# Side-chain swaps in a minibinder against an Actinomyces S4 domain protein

The target is an RNA-binding S4 domain-containing protein from Actinomyces.

Target sequence: MATVTQQPSSTEQPSSSRTSSQPSPSCPPVPHLLRVPVQGRIRLGQFLKLADLVRDGAQARAAVQAGDVTVNAVTETRRGHHLDDGDVVVVDLPSGPVAAVVEVSAAGTPAPAGP

Starting minibinder: SRRRERRERIMRRFIRALSRYFERRGFENPENIRVYLLRRFHRIYRRYKREGPESLEEGLRRLYRELRRYGFSPEDAERIVEIVREYFEEFVRQ

Predicted starting complex, target first:
Amino acid sequence: MATVTQQPSSTEQPSSSRTSSQPSPSCPPVPHLLRVPVQGRIRLGQFLKLADLVRDGAQARAAVQAGDVTVNAVTETRRGHHLDDGDVVVVDLPSGPVAAVVEVSAAGTPAPAGP
Amino acid sequence: SRRRERRERIMRRFIRALSRYFERRGFENPENIRVYLLRRFHRIYRRYKREGPESLEEGLRRLYRELRRYGFSPEDAERIVEIVREYFEEFVRQ
């Protein structure tokens, strides 16, 4: 009664706990990344409401004034700050951070006020 | 303010530099990686403001280790950390 000979094969590195994953570069997780289309120029306060990152204007004002909002990693305390295409807005909420990327329409037409 | 506008320009240049690198490397989720790095930049800066310049090197070493854990090669992790360092040092200058 013979069972298999002992371990065949190559002398592997000892890494007793090589993880089972064979990762390729993967995105580190970011919570709740949104891509938010906008028409033309938009100010930070308007964007926060449009993207549903805050419930209303009062919450937008509070978050911005408290320093809970960054634009491209820089804390922004002015609701009137104008955003450009590709800007990344992060809001630190009690439930965790939420990120939104500004996507300005290729048509480039500002939101119409109407003549 | 002028200082704020200068920093805004630096951060947009940082984003473009990351984008060019990610395009050359063909990474699968470049937008998520950019957002992740912006968040790390912000966190490193908050610590820098609180603890002073000595904190920068540890923040960058931590970022390197995190990138390696997410599967970036040693070369890619080094390059990304160098891009972050370059723009961070410009950002805090003055």
């Amino acid at each position: 009664m013979a069972t298999v000979t002992q371990q065949p094969s190559s002398t592997e590195q000892p890494s007793s706990s090589r993880t089972s994953s064979q990762p390729s570069p993967s995105c580190p997780p970011v919570p709740h990344l949104l891509r938010v289309p906008v028409q033309g120029r938009i100010r930070l306060g308007q964007f926060l409401k449009l993207a549903d990152l805050v419930r209303d204007g009062a919450q937008a004002r509070a978050a911005v004034q408290a320093g809970d909002v960054t634009v491209n990693a820089v804390t922004e305390t002015r609701r009137g700050h104008h955003l450009d295409d590709g800007d990344v807005v992060v809001v630190d909420l009690p439930s965790g951070p939420v990120a939104a990327v500004v996507e300005v329409s290729a048509a480039g037409t500002p939101a119409p006020a109407g003549p | 303010s002028r200082r704020r506008e200068r920093r805004e320009r630096i951060m947009r240049r940082f984003i473009r530099a990351l984008s060019r690198y990610f395009e050359r490397r063909g990474f699968e989720n470049p937008e998520n990686i950019r957002v992740y790095l912006l968040r790390r930049f912000h966190r490193i800066y908050r610590r820098y403001k609180r603890e002073g310049p000595e904190s920068l090197e540890e923040g960058l070493r931590r970022l390197y280790r995190e990138l390696r854990r997410y599967g970036f090669s040693p070369e890619d992790a080094e390059r990304i950390v160098e891009i972050v360092r370059e723009y961070f040092e410009e950002f805090v200058r003055q």

All structures and outcomes here come from computational prediction and have not been tested experimentally.

## Trial 1: F27L and F91W

Binder F27, in a loop, rests against target P25, while F91 in helix 4 meets target V74. Carrying F27L and F91W, the binder is predicted to bind far worse than the parent sequence, the best design so far and the one each trial builds on.

W91 still reaches V74, but L27 has no lasting contact. Losing an aromatic ring against proline may be the cost, though the bulkier tryptophan could also contribute.

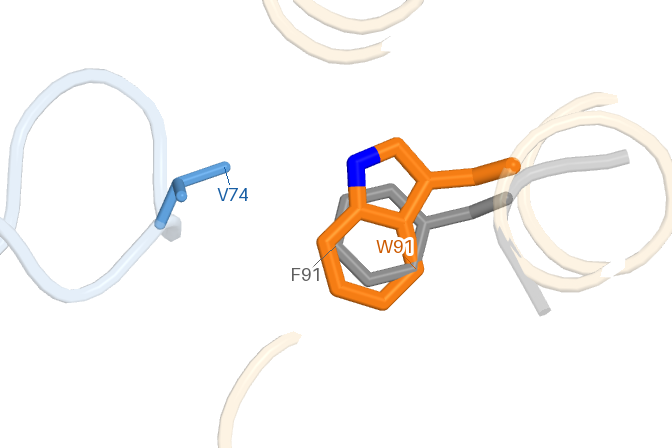
F91W beside target V74, with the old side chain gray, the new one orange and target residues blue. Each close-up shows one of several predicted models, with close polar atoms joined by dashes; some don't hold up in repeat predictions, and the text doesn't count them.

## Trial 2: R12K and Y36K

Binder R12, in helix 1, lies against target D84 and forms salt bridges with D84 and D87. Y36, in helix 2, sits on target P28. What R12K and Y36K do to predicted binding is weaken it sharply.

K12 keeps the salt bridges but not the packing, K36 moves to target V30, and binder Y70 leaves target P29. Charge alone may not replace the flat surfaces of arginine and tyrosine, though either swap could be responsible.

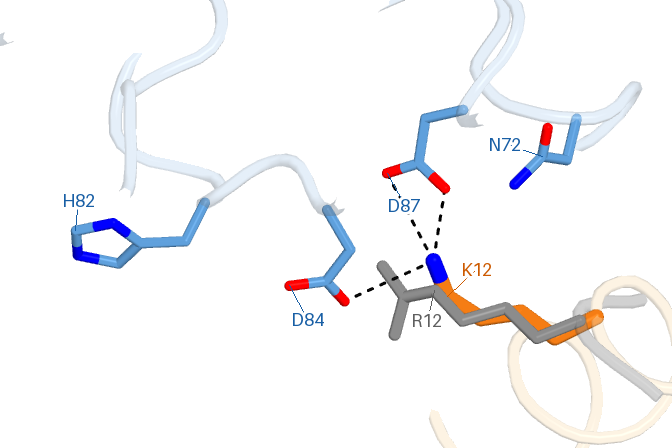
R12K with target N72, H82, D84 and D87.

## Trial 3: E8R

In helix 1, binder E8 pairs with target R78 and contacts H81, but also lies near the like-charged E76. With E8R in place, the binder is expected to bind about as well as the parent sequence, which stays.

R8 bridges to E76 and touches V74 and H81, but now faces a like charge in R78. Binder R4 also loses its bridge to E76. The swap seems to trade one charge pairing for another.

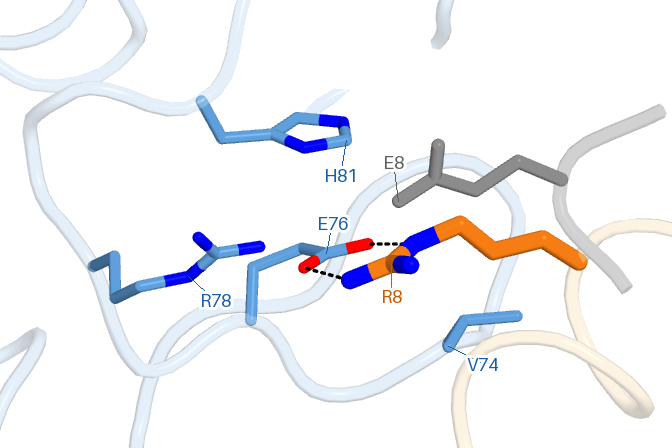
E8R among target V74, E76, R78 and H81.

## Trial 4: L38Q

Binder L38, in helix 2, nestles against target N72, A73 and V88. Carrying L38Q, the binder is predicted to bind far worse.

No reliable binding arrangement emerges. Alanine and valine side chains offer no hydrogen-bond partners, so a polar amide probably suits this patch poorly.

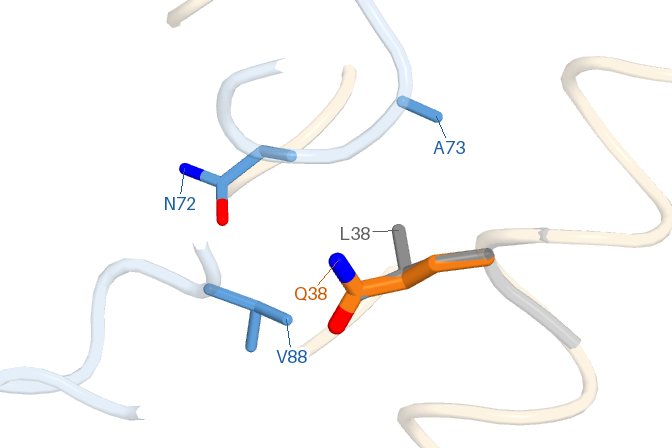
L38Q near target N72, A73 and V88, with the variant overlaid on the parent's pose.

## Trial 5: I15L

Binder I15, in helix 1, lies against target N72. What I15L does to modelled binding is weaken it greatly.

L15 only grazes N72, and binder R4 comes away from target R78. Leucine matches isoleucine in size but branches farther from the backbone, which suggests that shape matters here.

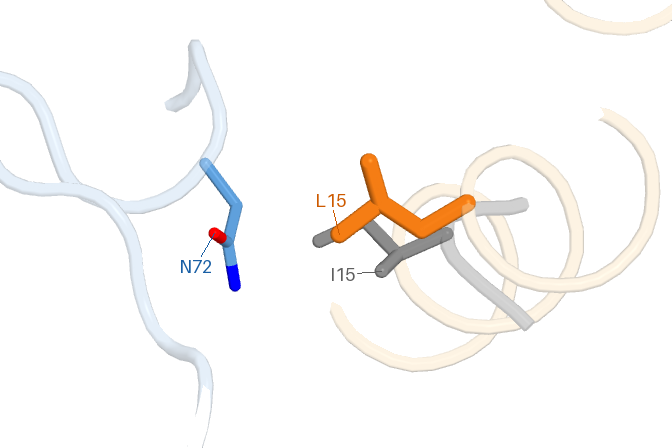
I15L beside target N72.

## Trial 6: I15Y

This swap puts an aromatic ring where binder I15 meets target N72. With I15Y in place, predicted binding is much weaker.

The complex cannot be modelled with confidence. Tyrosine may be unable to reproduce isoleucine's close fit.

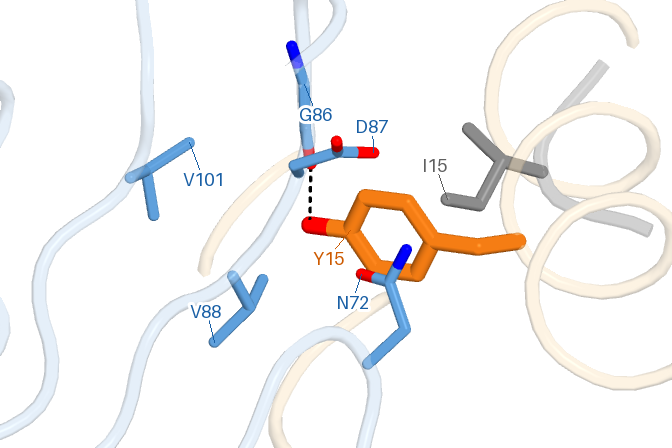
I15Y with target N72, G86, D87, V88 and V101.

## Trial 7: G71F

Binder G71, in the loop after helix 3, only brushes target P23 and P25. Carrying G71F, the binder is expected to bind far worse.

There is no dependable pose to inspect, and glycine's faint contacts do not explain so large a drop.

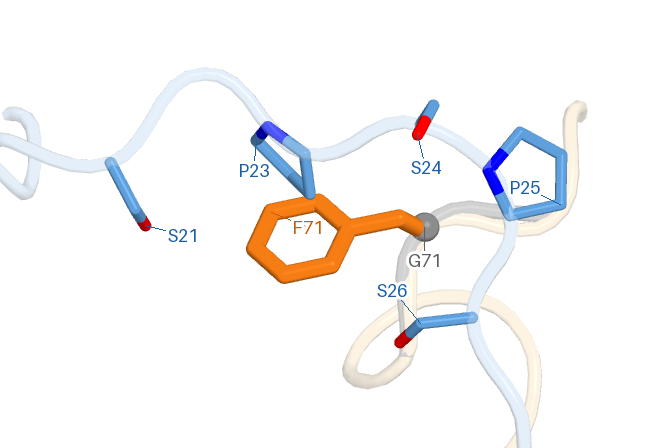
G71F near target S21 and P23 through S26, with the variant overlaid on the parent's pose.

## Trial 8: M11N and N32M

Binder M11, in helix 1, contacts target N72, while N32 in helix 2 contacts target C27 and V30. What M11N and N32M do to predicted binding is weaken it severely.

The binder finds no convincing placement. Shortening residue 11 could remove packing, and methionine at 32 could fit the target loop badly, but the effects cannot be separated.

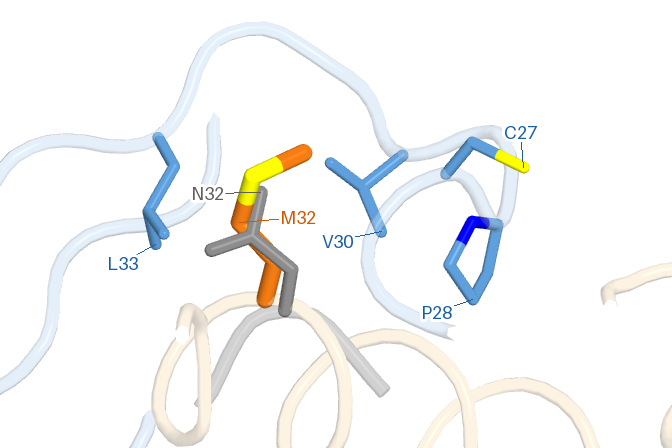
N32M with target C27, P28, V30 and L33.

## Trial 9: E8R and R34L

Binder E8 sits by target E76, R78 and H81, while R34 in helix 2 has no consistent target contact. With E8R and R34L in place, the binder is predicted to bind better, and this design becomes the parent sequence.

R8 bridges to E76 and rests on H81, and L34 lightly touches target V88. Since E8R alone changed little, the gain points to R34L, by itself or in concert with R8. Leucine may suit this nonpolar neighbor or steady the helix, but so light a contact settles little.

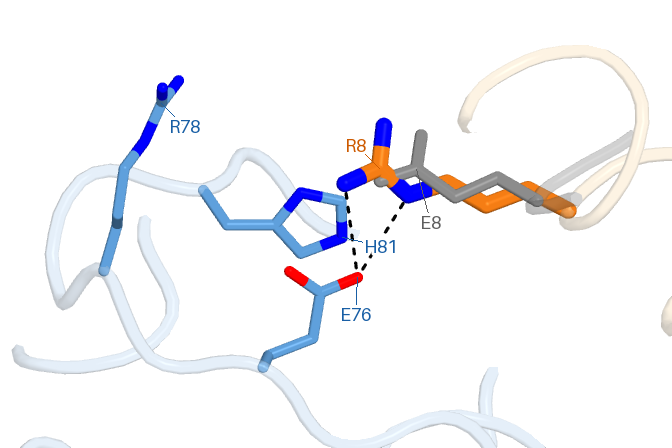
E8R with target E76, R78 and H81.

## Trial 10: I15W

Tryptophan, the largest side chain, replaces binder I15 against target N72. Carrying I15W, the binder is predicted to bind far worse than the new parent sequence.

W15 reaches target L33 and V88, but the binder shifts. Its R12 loses packing against D84, and its L38 leaves N72. The ring seems to find new partners at the expense of the established fit.

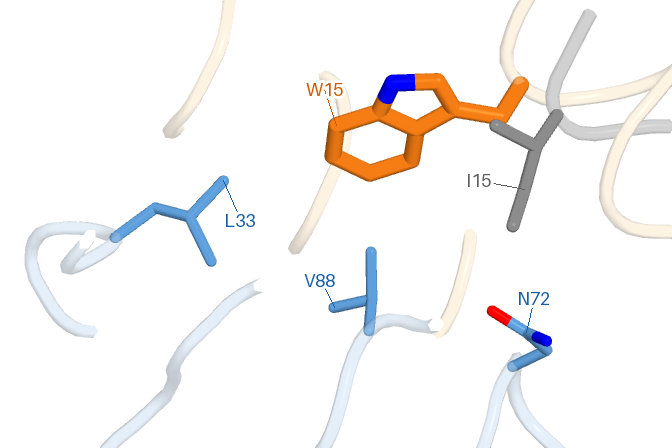
I15W with target L33, N72 and V88.

## Trial 11: E31D

Binder E31, in helix 2, forms a salt bridge with R35 on a target strand. What E31D does to predicted binding is strengthen it, and the swap joins the parent sequence.

D31 keeps the bridge and adds packing against target L33. Nearby, binder N32 gains a hydrogen bond to the backbone of target P28, and Y36 reaches target V30. An acid shorter by one carbon may let the helix settle more snugly while preserving the charge pair.

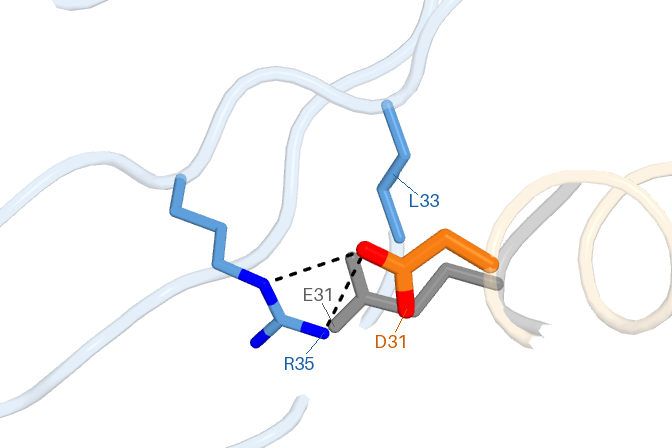
E31D beside target L33 and R35.

## Trial 12: N32D and G71S

Binder N32 now touches target C27 and hydrogen-bonds to the P28 backbone, while G71 skims target P25. With N32D and G71S in place, expected binding is about the same, and neither swap is kept.

D32 contacts C27 and V30 without that hydrogen bond, and S71 brushes target S24 through S26. Both small polar replacements seem tolerated, although opposing effects could cancel.

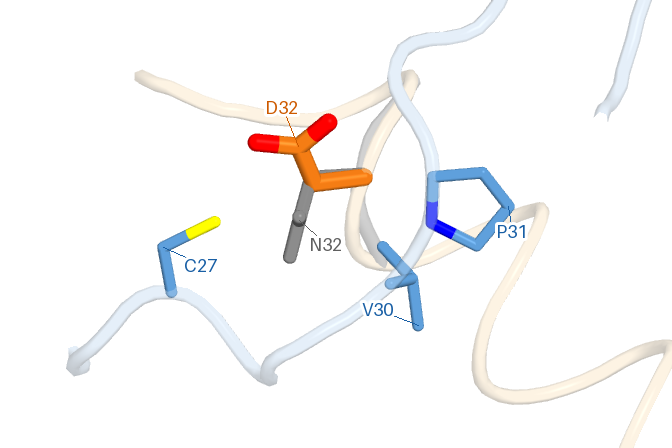
N32D with target C27, V30 and P31, the old binder overlaid on the new pose.

## Trial 13: I15R

A long, charged side chain replaces binder I15 at target N72. Carrying I15R, the binder is predicted to bind worse.

R15 hydrogen-bonds to N72 and to the backbone of target D85 and G86, and forms a salt bridge with D87. However, binder R8 loses a hydrogen bond to H81, and D31 leaves L33. The new polar contacts apparently cannot make up for isoleucine's fit, which the other replacements also seem to miss.

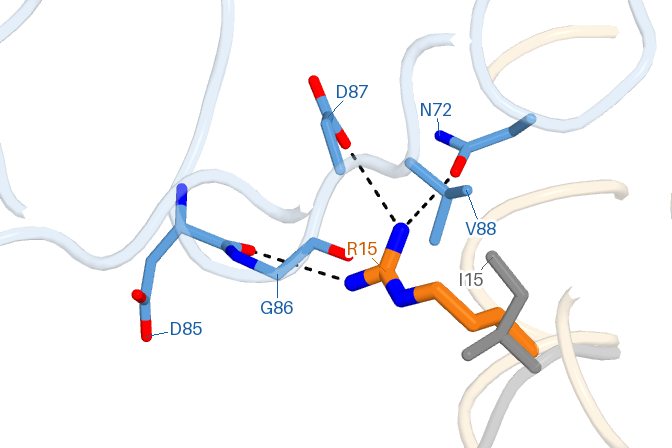
I15R with target N72 and D85 through V88.

## Trial 14: R39Q and F91Y

Binder R39, in helix 2, bridges to target D92 and lies on P97, while F91 contacts target V74. What R39Q and F91Y do to modelled binding is weaken it.

Q39 retains P97 but loses the salt bridge, and Y91 only grazes target A73 and V74. Either the missing charge or the looser ring packing could account for the decline.

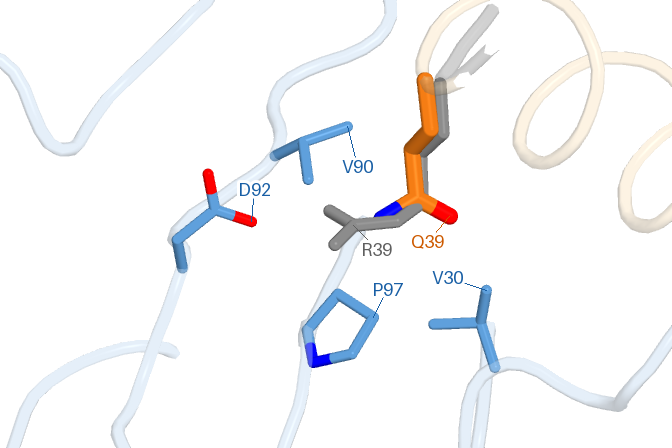
R39Q with target V30, V90, D92 and P97.

## Trial 15: N32F

An aromatic ring replaces binder N32, which engages target C27 and the P28 backbone. With N32F in place, the binder is expected to bind worse.

F32 contacts target P29 and L33, and several binder neighbors pick up C27. The hydrogen bond to P28 disappears, as do binder Y70's backbone bond to target S26 and binder V35's contact with P31. Because the D32 design managed without the P28 bond, rearrangement around a bulky group is the likelier cause.

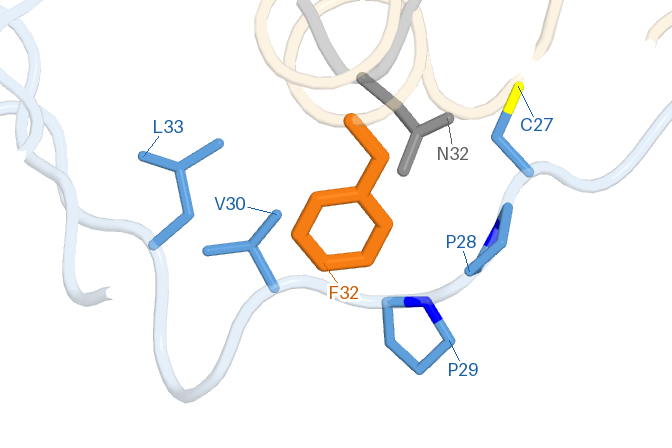
N32F with target C27 through V30 and L33.

## Trial 16: R25K and R39E

Binder R25, in helix 1, makes no sustained target contact, whereas R39 engages target D92 and P97. Carrying R25K and R39E, the binder is predicted to bind far worse.

K25 stays clear of the target. E39 loses both partners and merely brushes target V90. Placing an acid near D92 is the probable cause, consistent with the milder decline of the Q39 design, though neither swap at 39 is tested alone.

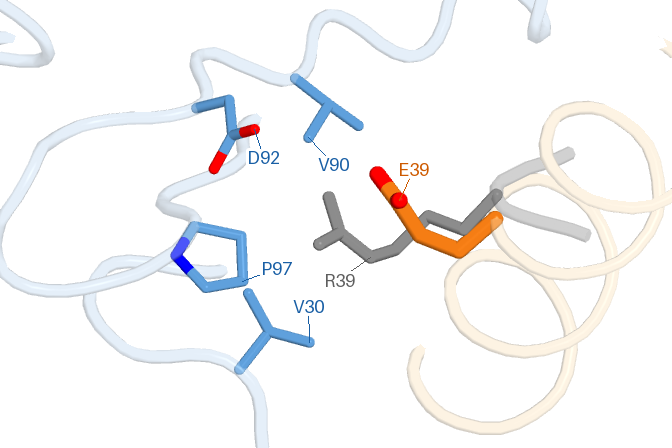
R39E with target V30, V90, D92 and P97.

## Trial 17: G71Y

Tyrosine replaces binder G71, which is in faint contact with target P25. What G71Y does to predicted binding is leave it essentially as is, so the parent sequence stays.

Y71 only skims target P25 and S26. Since this ring is tolerated, size alone cannot explain G71F. That swap had a different parent, and the contacts leave the discrepancy unexplained.

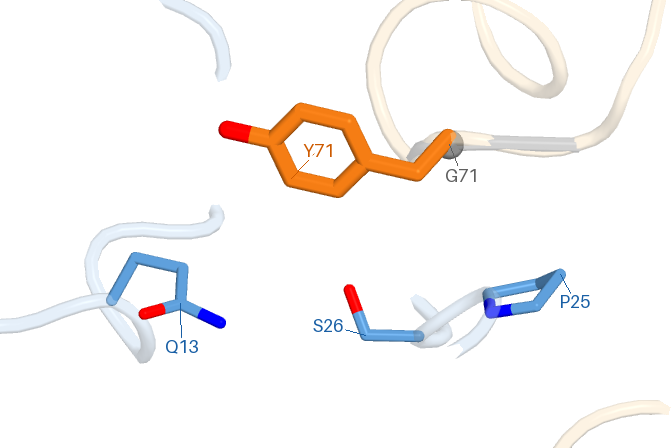
G71Y with target Q13, P25 and S26, the old binder overlaid on the new pose.

## Trial 18: R12H and L34F

Binder R12 pairs with target D84 and D87, while L34 lightly touches target V88. With R12H and L34F in place, predicted binding is much weaker.

H12 forms no salt bridges, F34 has no stable partner, and the binder shifts, separating its R8 from target E76 and H81. Histidine, shorter and mostly neutral, is probably a poor substitute beside these acids, but F34 may contribute too.

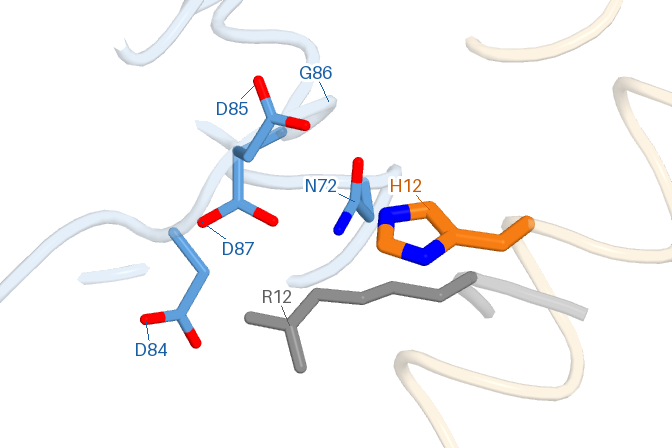
R12H with target N72 and D84 through D87.

## The resulting design

The best design comes from trial 11 and carries E8R, R34L and E31D. Its interface is modelled with confidence, and it is predicted to bind far better than the starting minibinder.

Final sequence: SRRRERRRRIMRRFIRALSRYFERRGFENPDNILVYLLRRFHRIYRRYKREGPESLEEGLRRLYRELRRYGFSPEDAERIVEIVREYFEEFVRQ

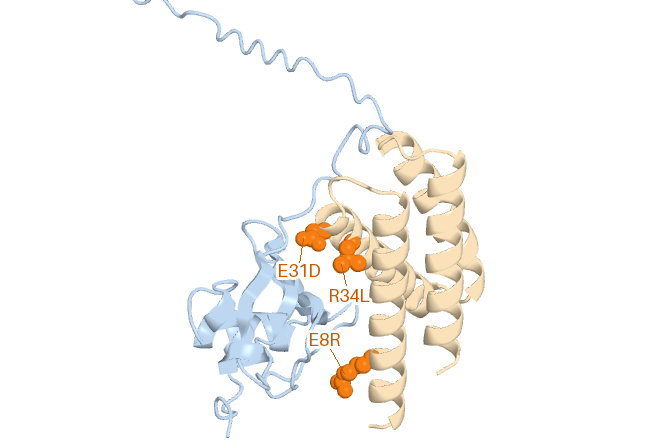
The final complex, with the target pale blue, the binder pale orange and side chains that differ from the start as orange spheres.

## What this target wants from a binder

The predictions favor close, largely nonpolar packing around target N72, A73, V74 and V88. Binder I15 and L38 have the clearest support, since every swap tried at either position lowers predicted binding. M11, F41, H42 and F91 complete this patch, though none is tested alone. Leucine at 34 is favored over arginine, at least alongside R8.

Around that patch, the predictions favor complementary charges, above all a short acid at binder position 31 facing target R35. Arginine appears preferable at 12, facing D84 and D87, and at 39, facing D92, although that evidence comes from paired swaps. Position 8 accepts either charge between target E76 and R78.

Along the target's proline-rich loop, the modelled interface uses binder Y36 and Y70 against P28, V35 against V30 and P31, and a small polar residue at 32. No swap at 71 offers a predicted gain.

The changes to avoid are reshaping position 15, making 38 polar, putting a bulky ring at 32 and, probably, placing an acid at 39. New contacts alone are a poor guide, since I15W, I15R and N32F all make them while disturbing existing ones and lowering predicted binding.